Substitutions in a nanobody directed at a DUF6876 domain-containing protein

Target, a DUF6876 domain-containing protein from Betaproteobacteria: MTNKASLEIESALRQFTGTEHYYRTNGNLVVTDGVKFLADEAKCYWLLDLYASHLIGVHGEQESFTVLKLTRVGAGAKVVIEDGNGNQLAQQHIEYTDFPLASVTLYGVWDGSMWIVMLTSEY

Starting nanobody (VHH): QLQLVESGGGLVQAGGSMRLSCAASGSISVYVMGWHRQAPGKQRELVAAIRGESINYDDSVKGRFTISRDNTKNTVYLQMNSLKVEDTAVYYCARAVTRNFELAYWGQGTQVTVSS

Predicted complex (target, then binder):
Amino acid sequence: MTNKASLEIESALRQFTGTEHYYRTNGNLVVTDGVKFLADEAKCYWLLDLYASHLIGVHGEQESFTVLKLTRVGAGAKVVIEDGNGNQLAQQHIEYTDFPLASVTLYGVWDGSMWIVMLTSEY
Amino acid sequence: QLQLVESGGGLVQAGGSMRLSCAASGSISVYVMGWHRQAPGKQRELVAAIRGESINYDDSVKGRFTISRDNTKNTVYLQMNSLKVEDTAVYYCARAVTRNFELAYWGQGTQVTVSS
């Protein structure tokens, strides 16, 4: 069972159904209001950096939609990045993390010049 | 660069029908596609949006307008039936990554004029 703070974060994430702002991060990647909230509250800018590092090798004009899935496993986590058809593009194991949620899914969509990372509810 | 080209606008009598088309120079399948309109002196407003099987309409056009798409032709359509004078506007096609059309790509627009 996740603690009360984790449940509050998960509940708040569902309220993000679109975005008013875009926030530039490292590389060729920007994030939505919901992802900024997640990164701040879960202290997971490292996850955005991880996503960005794997997206460097993805040609957005050819592969315009990606999915990042994080799942907690023991003291760590497994991160899988897929295309829009479920094919794995990358996988990374994290040995230790204090990431507060049992899982999270993010979408990365190529807009023609940069990757936009958003919550599934903002898509 | 992505380009969106609207066509099919023109003059039509109230009660008539018209079909707008929007041809995209690139894939539309993963994006939100939509039609917005702007009447003289008014703000641009959403008319209809589609992504996958999910479709939304403004209340003022429900039952009269139908949005559809053909991903193989990268084309979005707006079938407009039972047209009213208040439907007169410039209609814009848009492509966005999110449903609120922030950071959208826009066409140049096509004029629809409904006469009584």

The site comprises target residues Thr17 to Tyr22 in a loop, the strand residues Phe65, Val109, Trp110, Ile116 and Met118, nearby Asp111, and the chain end at Tyr123. All three binder CDRs contact it. Numbering runs sequentially along each chain and follows no antibody scheme. All structures and binding effects are computed predictions, not measurements. Each variant is built on and compared with the reference, the best design so far, initially the starting nanobody.

1. Tyr31Asp/Tyr105Met. Binder Tyr31, in CDR1, rests on target Val109 and hydrogen-bonds to the Trp110 backbone, while binder Tyr105, in CDR3, bonds to the target's Asp111 backbone. In the prediction, the pair seems to hurt binding greatly. No reliable pose emerges, and the loss of either tyrosine could be responsible.

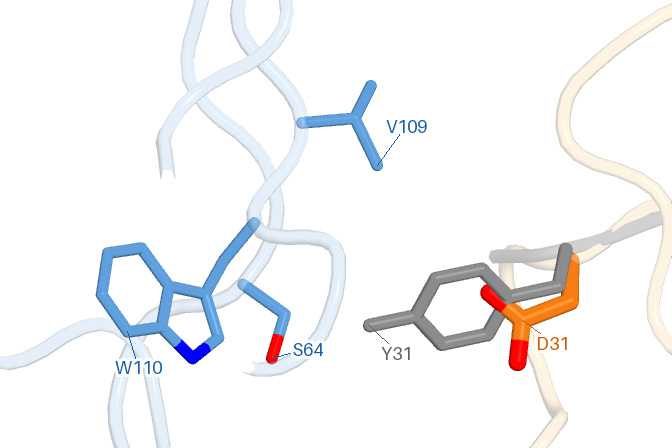
Tyr31Asp overlaid on the reference pose near target Ser64, Val109 and Trp110, with the old side chain gray, the new one orange and target residues blue. In every panel, a dashed line is a polar contact in that particular model; a bond that most other predictions lack is treated as absent in the text.

2. Val30Trp/Arg51Leu. Binder Val30, in CDR1, touches target Phe65 and bonds through its backbone to target Tyr123. Binder Arg51, in CDR2, lies against that tyrosine and bonds to its backbone. The predicted effect on binding is an impairment. The variant cannot be placed with confidence. Tryptophan may be too bulky, and a leucine side chain cannot hydrogen-bond.

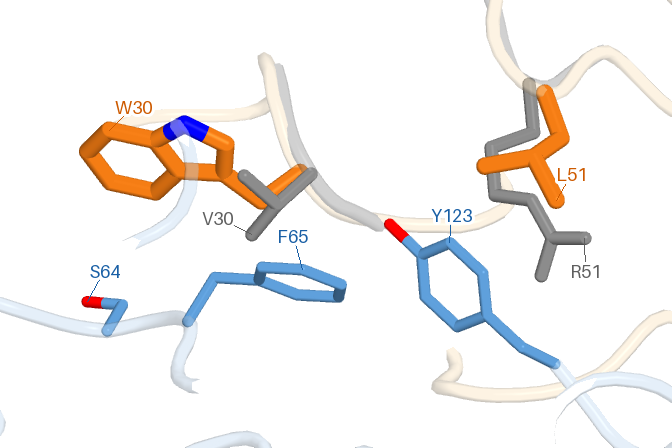
Val30Trp/Arg51Leu overlaid on the reference pose, with target Ser64, Phe65 and Tyr123.

3. Thr98Lys/Tyr105Trp. In CDR3, Thr98 hydrogen-bonds to target Tyr22 and contacts Met118, while binder Tyr105 bonds to the target's Asp111 backbone. The substitutions sharply reduce predicted affinity. The binding geometry is unresolved, but both side chains grow, so crowding is plausible.

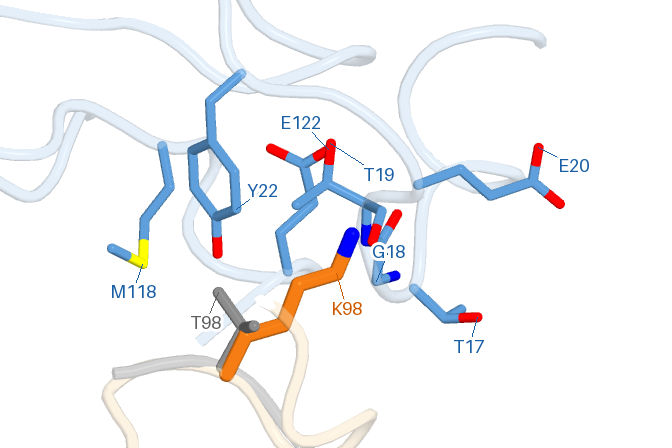
Thr98Lys overlaid on the reference pose, with target Thr19, Tyr22, Met118 and Glu122.

4. Val97Leu/Phe101Gly. In CDR3, Val97 nestles among target Val109, Asp111, Ile116 and Met118, whereas binder Phe101 makes no consistent contact. Should the binder carry both substitutions, its affinity is expected to fall steeply. No dependable complex results. Leucine may overfill a largely hydrophobic niche, or glycine may make the loop too flexible.

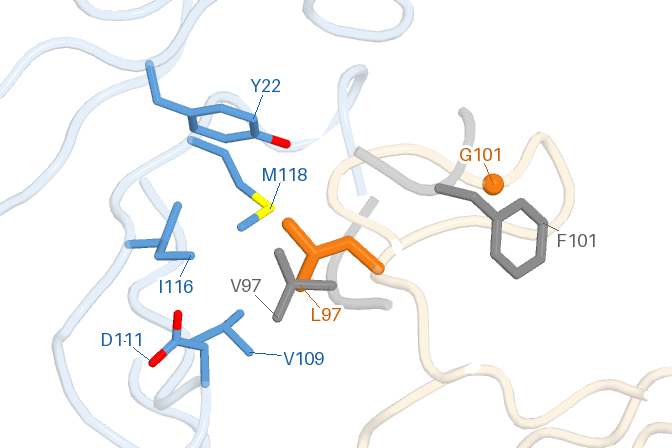
Val97Leu/Phe101Gly, with target Tyr22, Val109, Asp111, Ile116 and Met118.

5. Tyr31Leu/Tyr105Pro. These binder tyrosines hydrogen-bond to the target backbone at Trp110 and Asp111, respectively. The variant's modelled grip loosens greatly, and its placement is uncertain. Neither new side chain can supply such a bond, and proline may also distort CDR3.

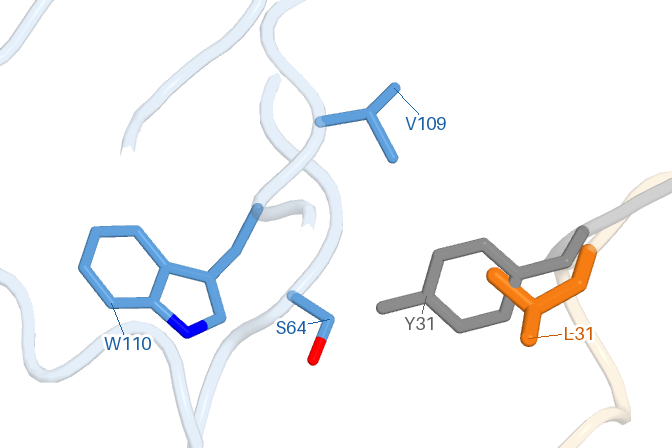
Tyr31Leu overlaid on the reference pose, with target Ser64, Val109 and Trp110.

6. Tyr31Phe/Leu103Tyr. Binder Tyr31 engages target Val109 and Trp110, and Leu103 of CDR3 leans on target Tyr22. This variant is flagged as probably looser than the reference in the prediction. Without a settled pose, the missing hydroxyl at 31 and the added bulk at 103 both remain possible causes.

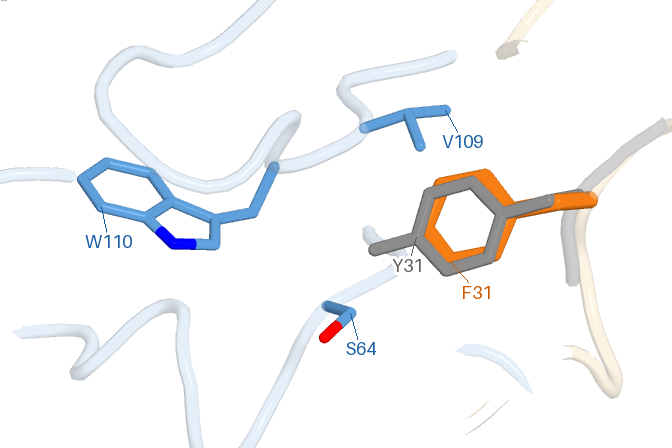
Tyr31Phe overlaid on the reference pose, with target Ser64, Val109 and Trp110.

7. Arg51Gly/Thr98Val. Binder Arg51 holds target Tyr123, and binder Thr98 meets target Tyr22 and Met118. The pair seems to hurt computed binding severely. No trustworthy pose is found. Both positions lose side-chain hydrogen bonding, and glycine also gives up arginine's packing surface, either of which may matter.

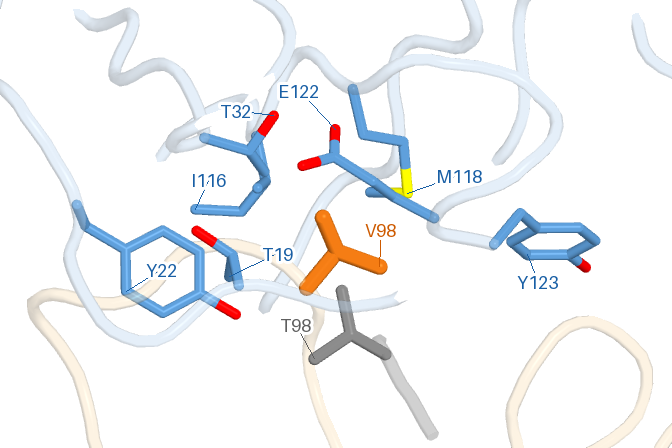
Thr98Val overlaid on the reference pose, with target Thr19, Tyr22, Met118 and Glu122.

8. Glu102Gly. Glu102 of CDR3 lies against target Tyr22. The predicted effect is an improvement, and the variant becomes the reference. Glycine only grazes that tyrosine, so added contact does not explain the gain. Removing a negative charge near target Glu20 may relieve repulsion.

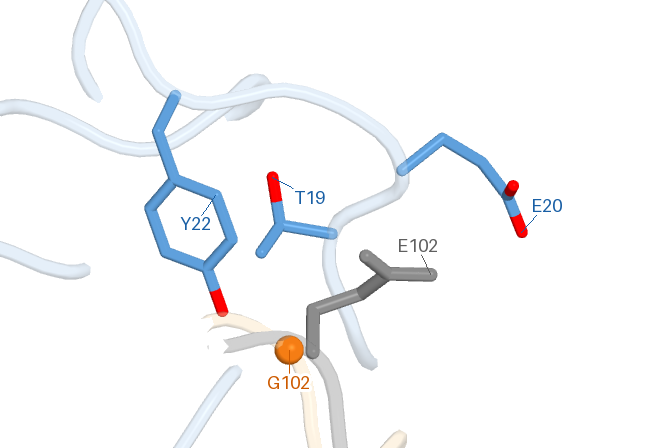
Glu102Gly, with target Thr19, Glu20 and Tyr22.

9. Arg51Ser. Binder Arg51 both packs against target Tyr123 and bonds to its backbone. The substitution greatly reduces predicted affinity and leaves no well-defined pose. As a lone change, it shows the importance of this arginine; serine is probably too short to replace it.

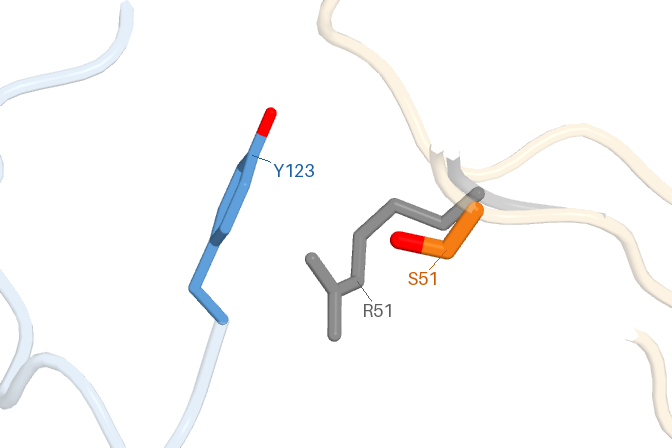
Arg51Ser overlaid on the reference pose, with target Tyr123.

10. Val32Trp/Gly102Asn. Val32 of CDR1 has no stable target contact, and binder Gly102 only brushes target Tyr22. With both substitutions, affinity is expected to rise, and both are carried forward. Binder Trp32 lightly touches target Tyr123. Binder Asn102 packs against target Thr19 and Glu20, bonding to both backbones and to the Glu20 side chain. Binder Thr98 and Leu103 gain contacts with target Thr19 and His21, respectively, while binder Arg99 loses a bond to the target's Ser121 backbone. A neutral amide plausibly suits this loop's exposed backbone, although the tryptophan may contribute too.

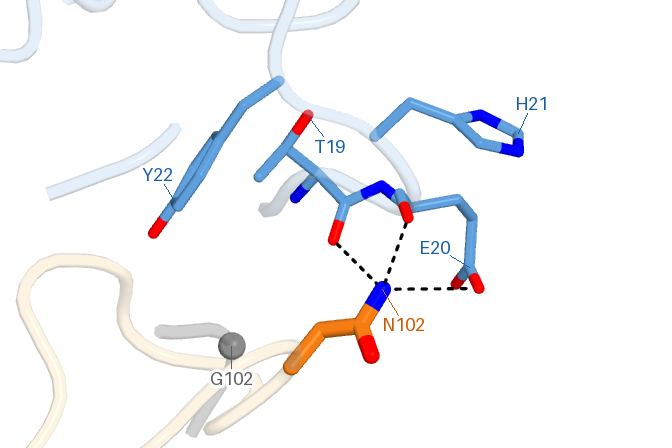
Gly102Asn, with target Thr19, Glu20, His21 and Tyr22.

11. Arg51Lys/Asn102Asp. Binder Arg51 engages target Tyr123, and binder Asn102 bonds to target Thr19 and Glu20. The modelled grip loosens. Lys51 keeps the arginine's contacts, but Asp102 merely rests on target Tyr22, and contacts elsewhere are both gained and lost. Aspartate lacks the amide's hydrogen-bond donor and may be repelled by target Glu20, though the lysine could also account for the decline.

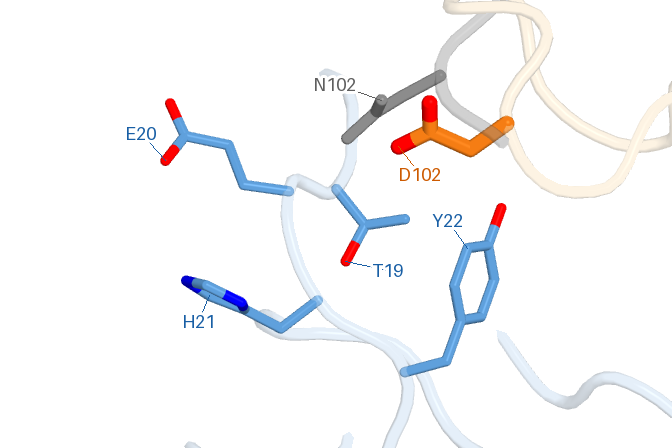
Asn102Asp, with target Thr19, Glu20, His21 and Tyr22.

12. Arg51Thr/Arg99Gln. Both binder arginines lie against target Tyr123. Arg99, in CDR3, also touches target Thr17 and shares a backbone hydrogen bond with Glu122. The prediction flags this variant as looser than the reference. Thr51 hydrogen-bonds to target Tyr123 but no longer packs against it. Gln99 retains the old contacts and adds bonds to the target backbone at Ser121 and Tyr123. These apparently fail to offset the lost packing or positive charge.

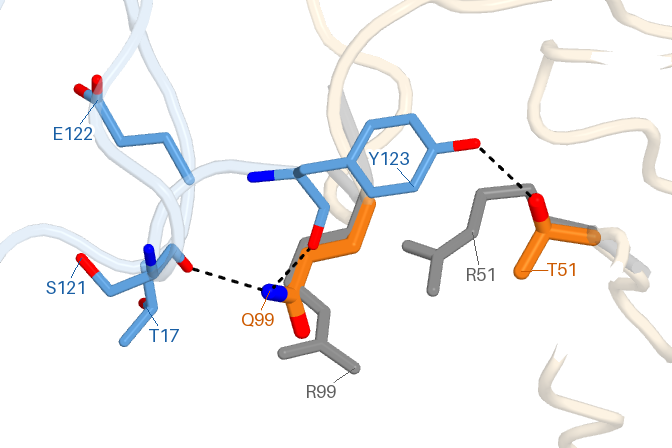
Arg51Thr/Arg99Gln, with target Thr17, Ser121, Glu122 and Tyr123.

13. Thr98Lys/Tyr105Ala. Binder Thr98 now sits among target Thr19, Met118 and Glu122, while binder Tyr105 scarcely reaches target Asp111. The pair seems to hurt predicted binding badly, and no reliable pose remains. Variant 3 shares the lysine, suggesting that a long, charged side chain fits poorly here, but neither variant isolates it.

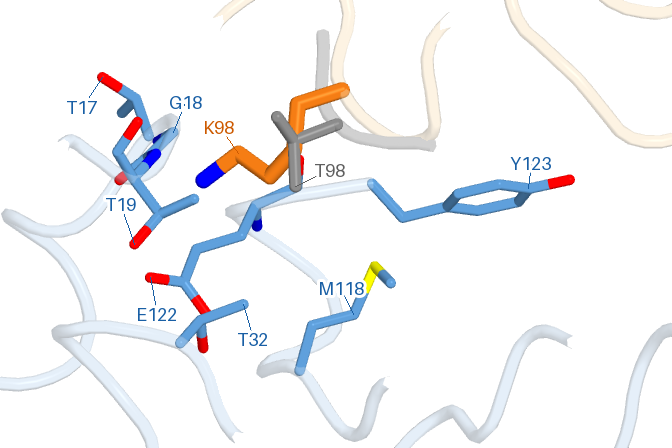
Thr98Lys overlaid on the reference pose, with target Thr19, Met118, Glu122 and Tyr123.

14. Arg51Lys. Binder Arg51, the partner of target Tyr123, is here changed alone. The computed result is an impairment. Lysine preserves the packing and the hydrogen bond, but binder Arg99 loses its packing against the same tyrosine. Charge alone thus appears insufficient, and arginine's flat guanidinium group may fit the target's chain end better. This also leaves the effect of aspartate in variant 11 unsettled.

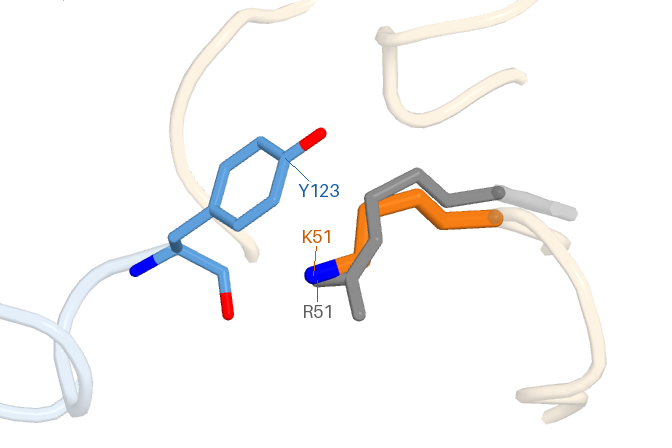
Arg51Lys, with target Tyr123.

15. Tyr31Leu/Tyr105Arg. Binder Tyr31 contacts target Val109 and Trp110 and bonds to the latter's backbone, while binder Tyr105 skims target Asp111. The substitutions are roughly neutral for predicted affinity, and the reference stays. Leu31 makes only faint contact and Arg105 none that persists. Binder Val30, however, now reaches target Ser64, and binder Val97 reaches target Tyr22 and Asp111, perhaps compensating. Neither tyrosine appears indispensable in this background.

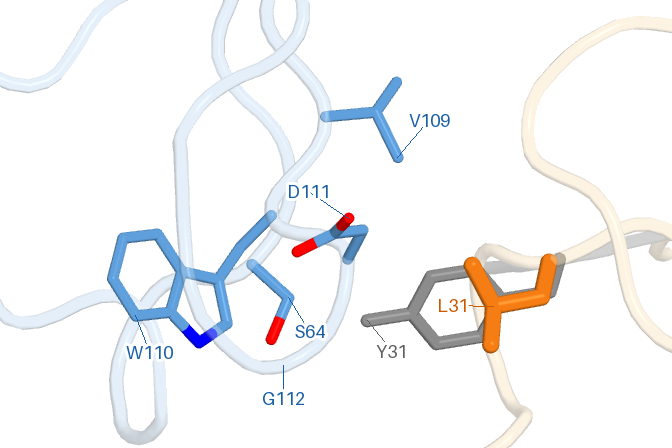
Tyr31Leu, with target Ser64, Val109, Trp110, Asp111 and Gly112.

16. Tyr31Phe/Asn102Tyr. Binder Tyr31 bonds to the target backbone at Trp110, and binder Asn102 does so at Thr19 and Glu20. Should the binder carry this pair, its affinity is predicted to rise, making this the new reference. Phe31 loses the hydrogen bond and contacts target Val109 and Asp111. Tyr102 lies along target Thr19, Glu20, His21 and Tyr22, keeping a bond to the Glu20 backbone. The ring's broader coverage may outweigh the lost bonds and the packing lost by binder Thr98 and Leu103, though the two substitutions are not separated.

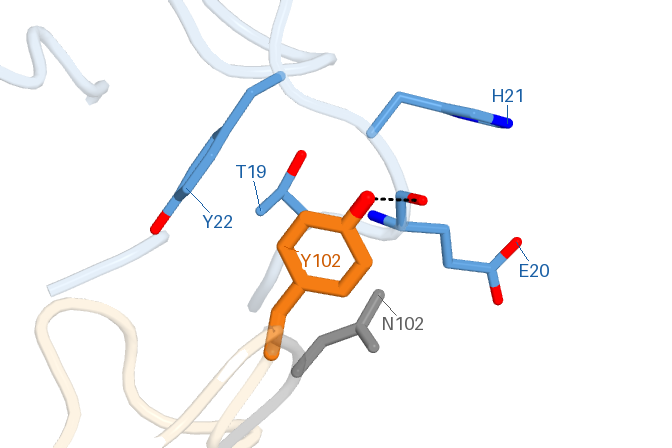
Asn102Tyr, with target Thr19, Glu20, His21 and Tyr22.

17. Phe31Tyr/Leu103Met. Binder Phe31 touches target Val109 and Asp111, and binder Leu103 rests on target Tyr22. The modelled grip tightens, and both substitutions are kept. Tyr31 recovers its bond to the target's Trp110 backbone, and Met103 stays against target Tyr22. Binder Val97 and Tyr105 re-engage target Asp111, while binder Thr98 trades target Thr19 for Met118. The restored hydroxyl, methionine's flexibility or both may explain the gain.

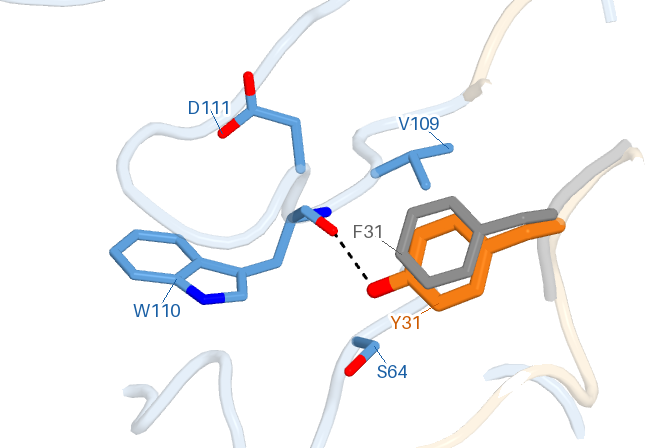
Phe31Tyr, with target Ser64, Val109, Trp110 and Asp111.

Variant 17 is the best overall. It differs from the starting nanobody by Val32Trp/Glu102Tyr/Leu103Met and is predicted to bind far better, with a confidently modelled interface.

Final sequence: QLQLVESGGGLVQAGGSMRLSCAASGSISVYWMGWHRQAPGKQRELVAAIRGESINYDDSVKGRFTISRDNTKNTVYLQMNSLKVEDTAVYYCARAVTRNFYMAYWGQGTQVTVSS

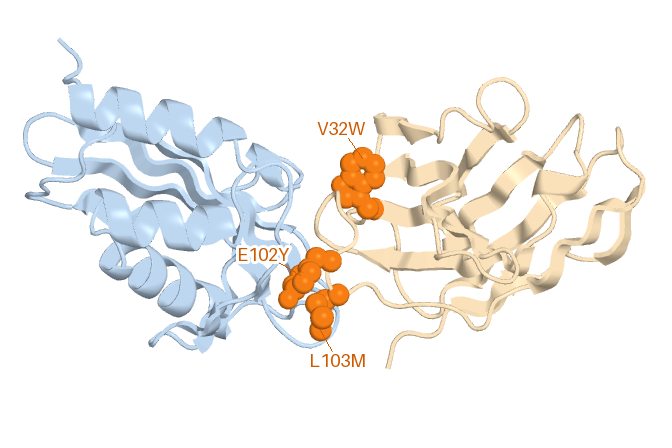
The whole final complex, with the target pale blue, the binder pale orange and side chains that differ from the start as orange spheres.

The predictions favor a binder that surrounds target Tyr123, here with Val30, Trp32, Arg51 and Arg99. Arginine at binder position 51 is the clearest preference, since every variant replacing it fares worse, even with lysine. At the target's hydrophobic patch around Val109, Ile116 and Met118, they favor keeping the binder's compact Val97 and Thr98 and avoiding longer side chains, although this evidence comes from paired substitutions.

Along the target loop from Thr19 to Tyr22, the favored residue at binder position 102 is neutral and can both pack and hydrogen-bond, with tyrosine in the best design; acidic residues appear best avoided. Binder Asn100 and the hydrophobic Met103 contact the same loop. Binder Tyr31, Arg95 and Tyr105 complete the interface by bonding to the target backbone at Trp110 and Asp111, though the two tyrosines seem replaceable in at least one improved background.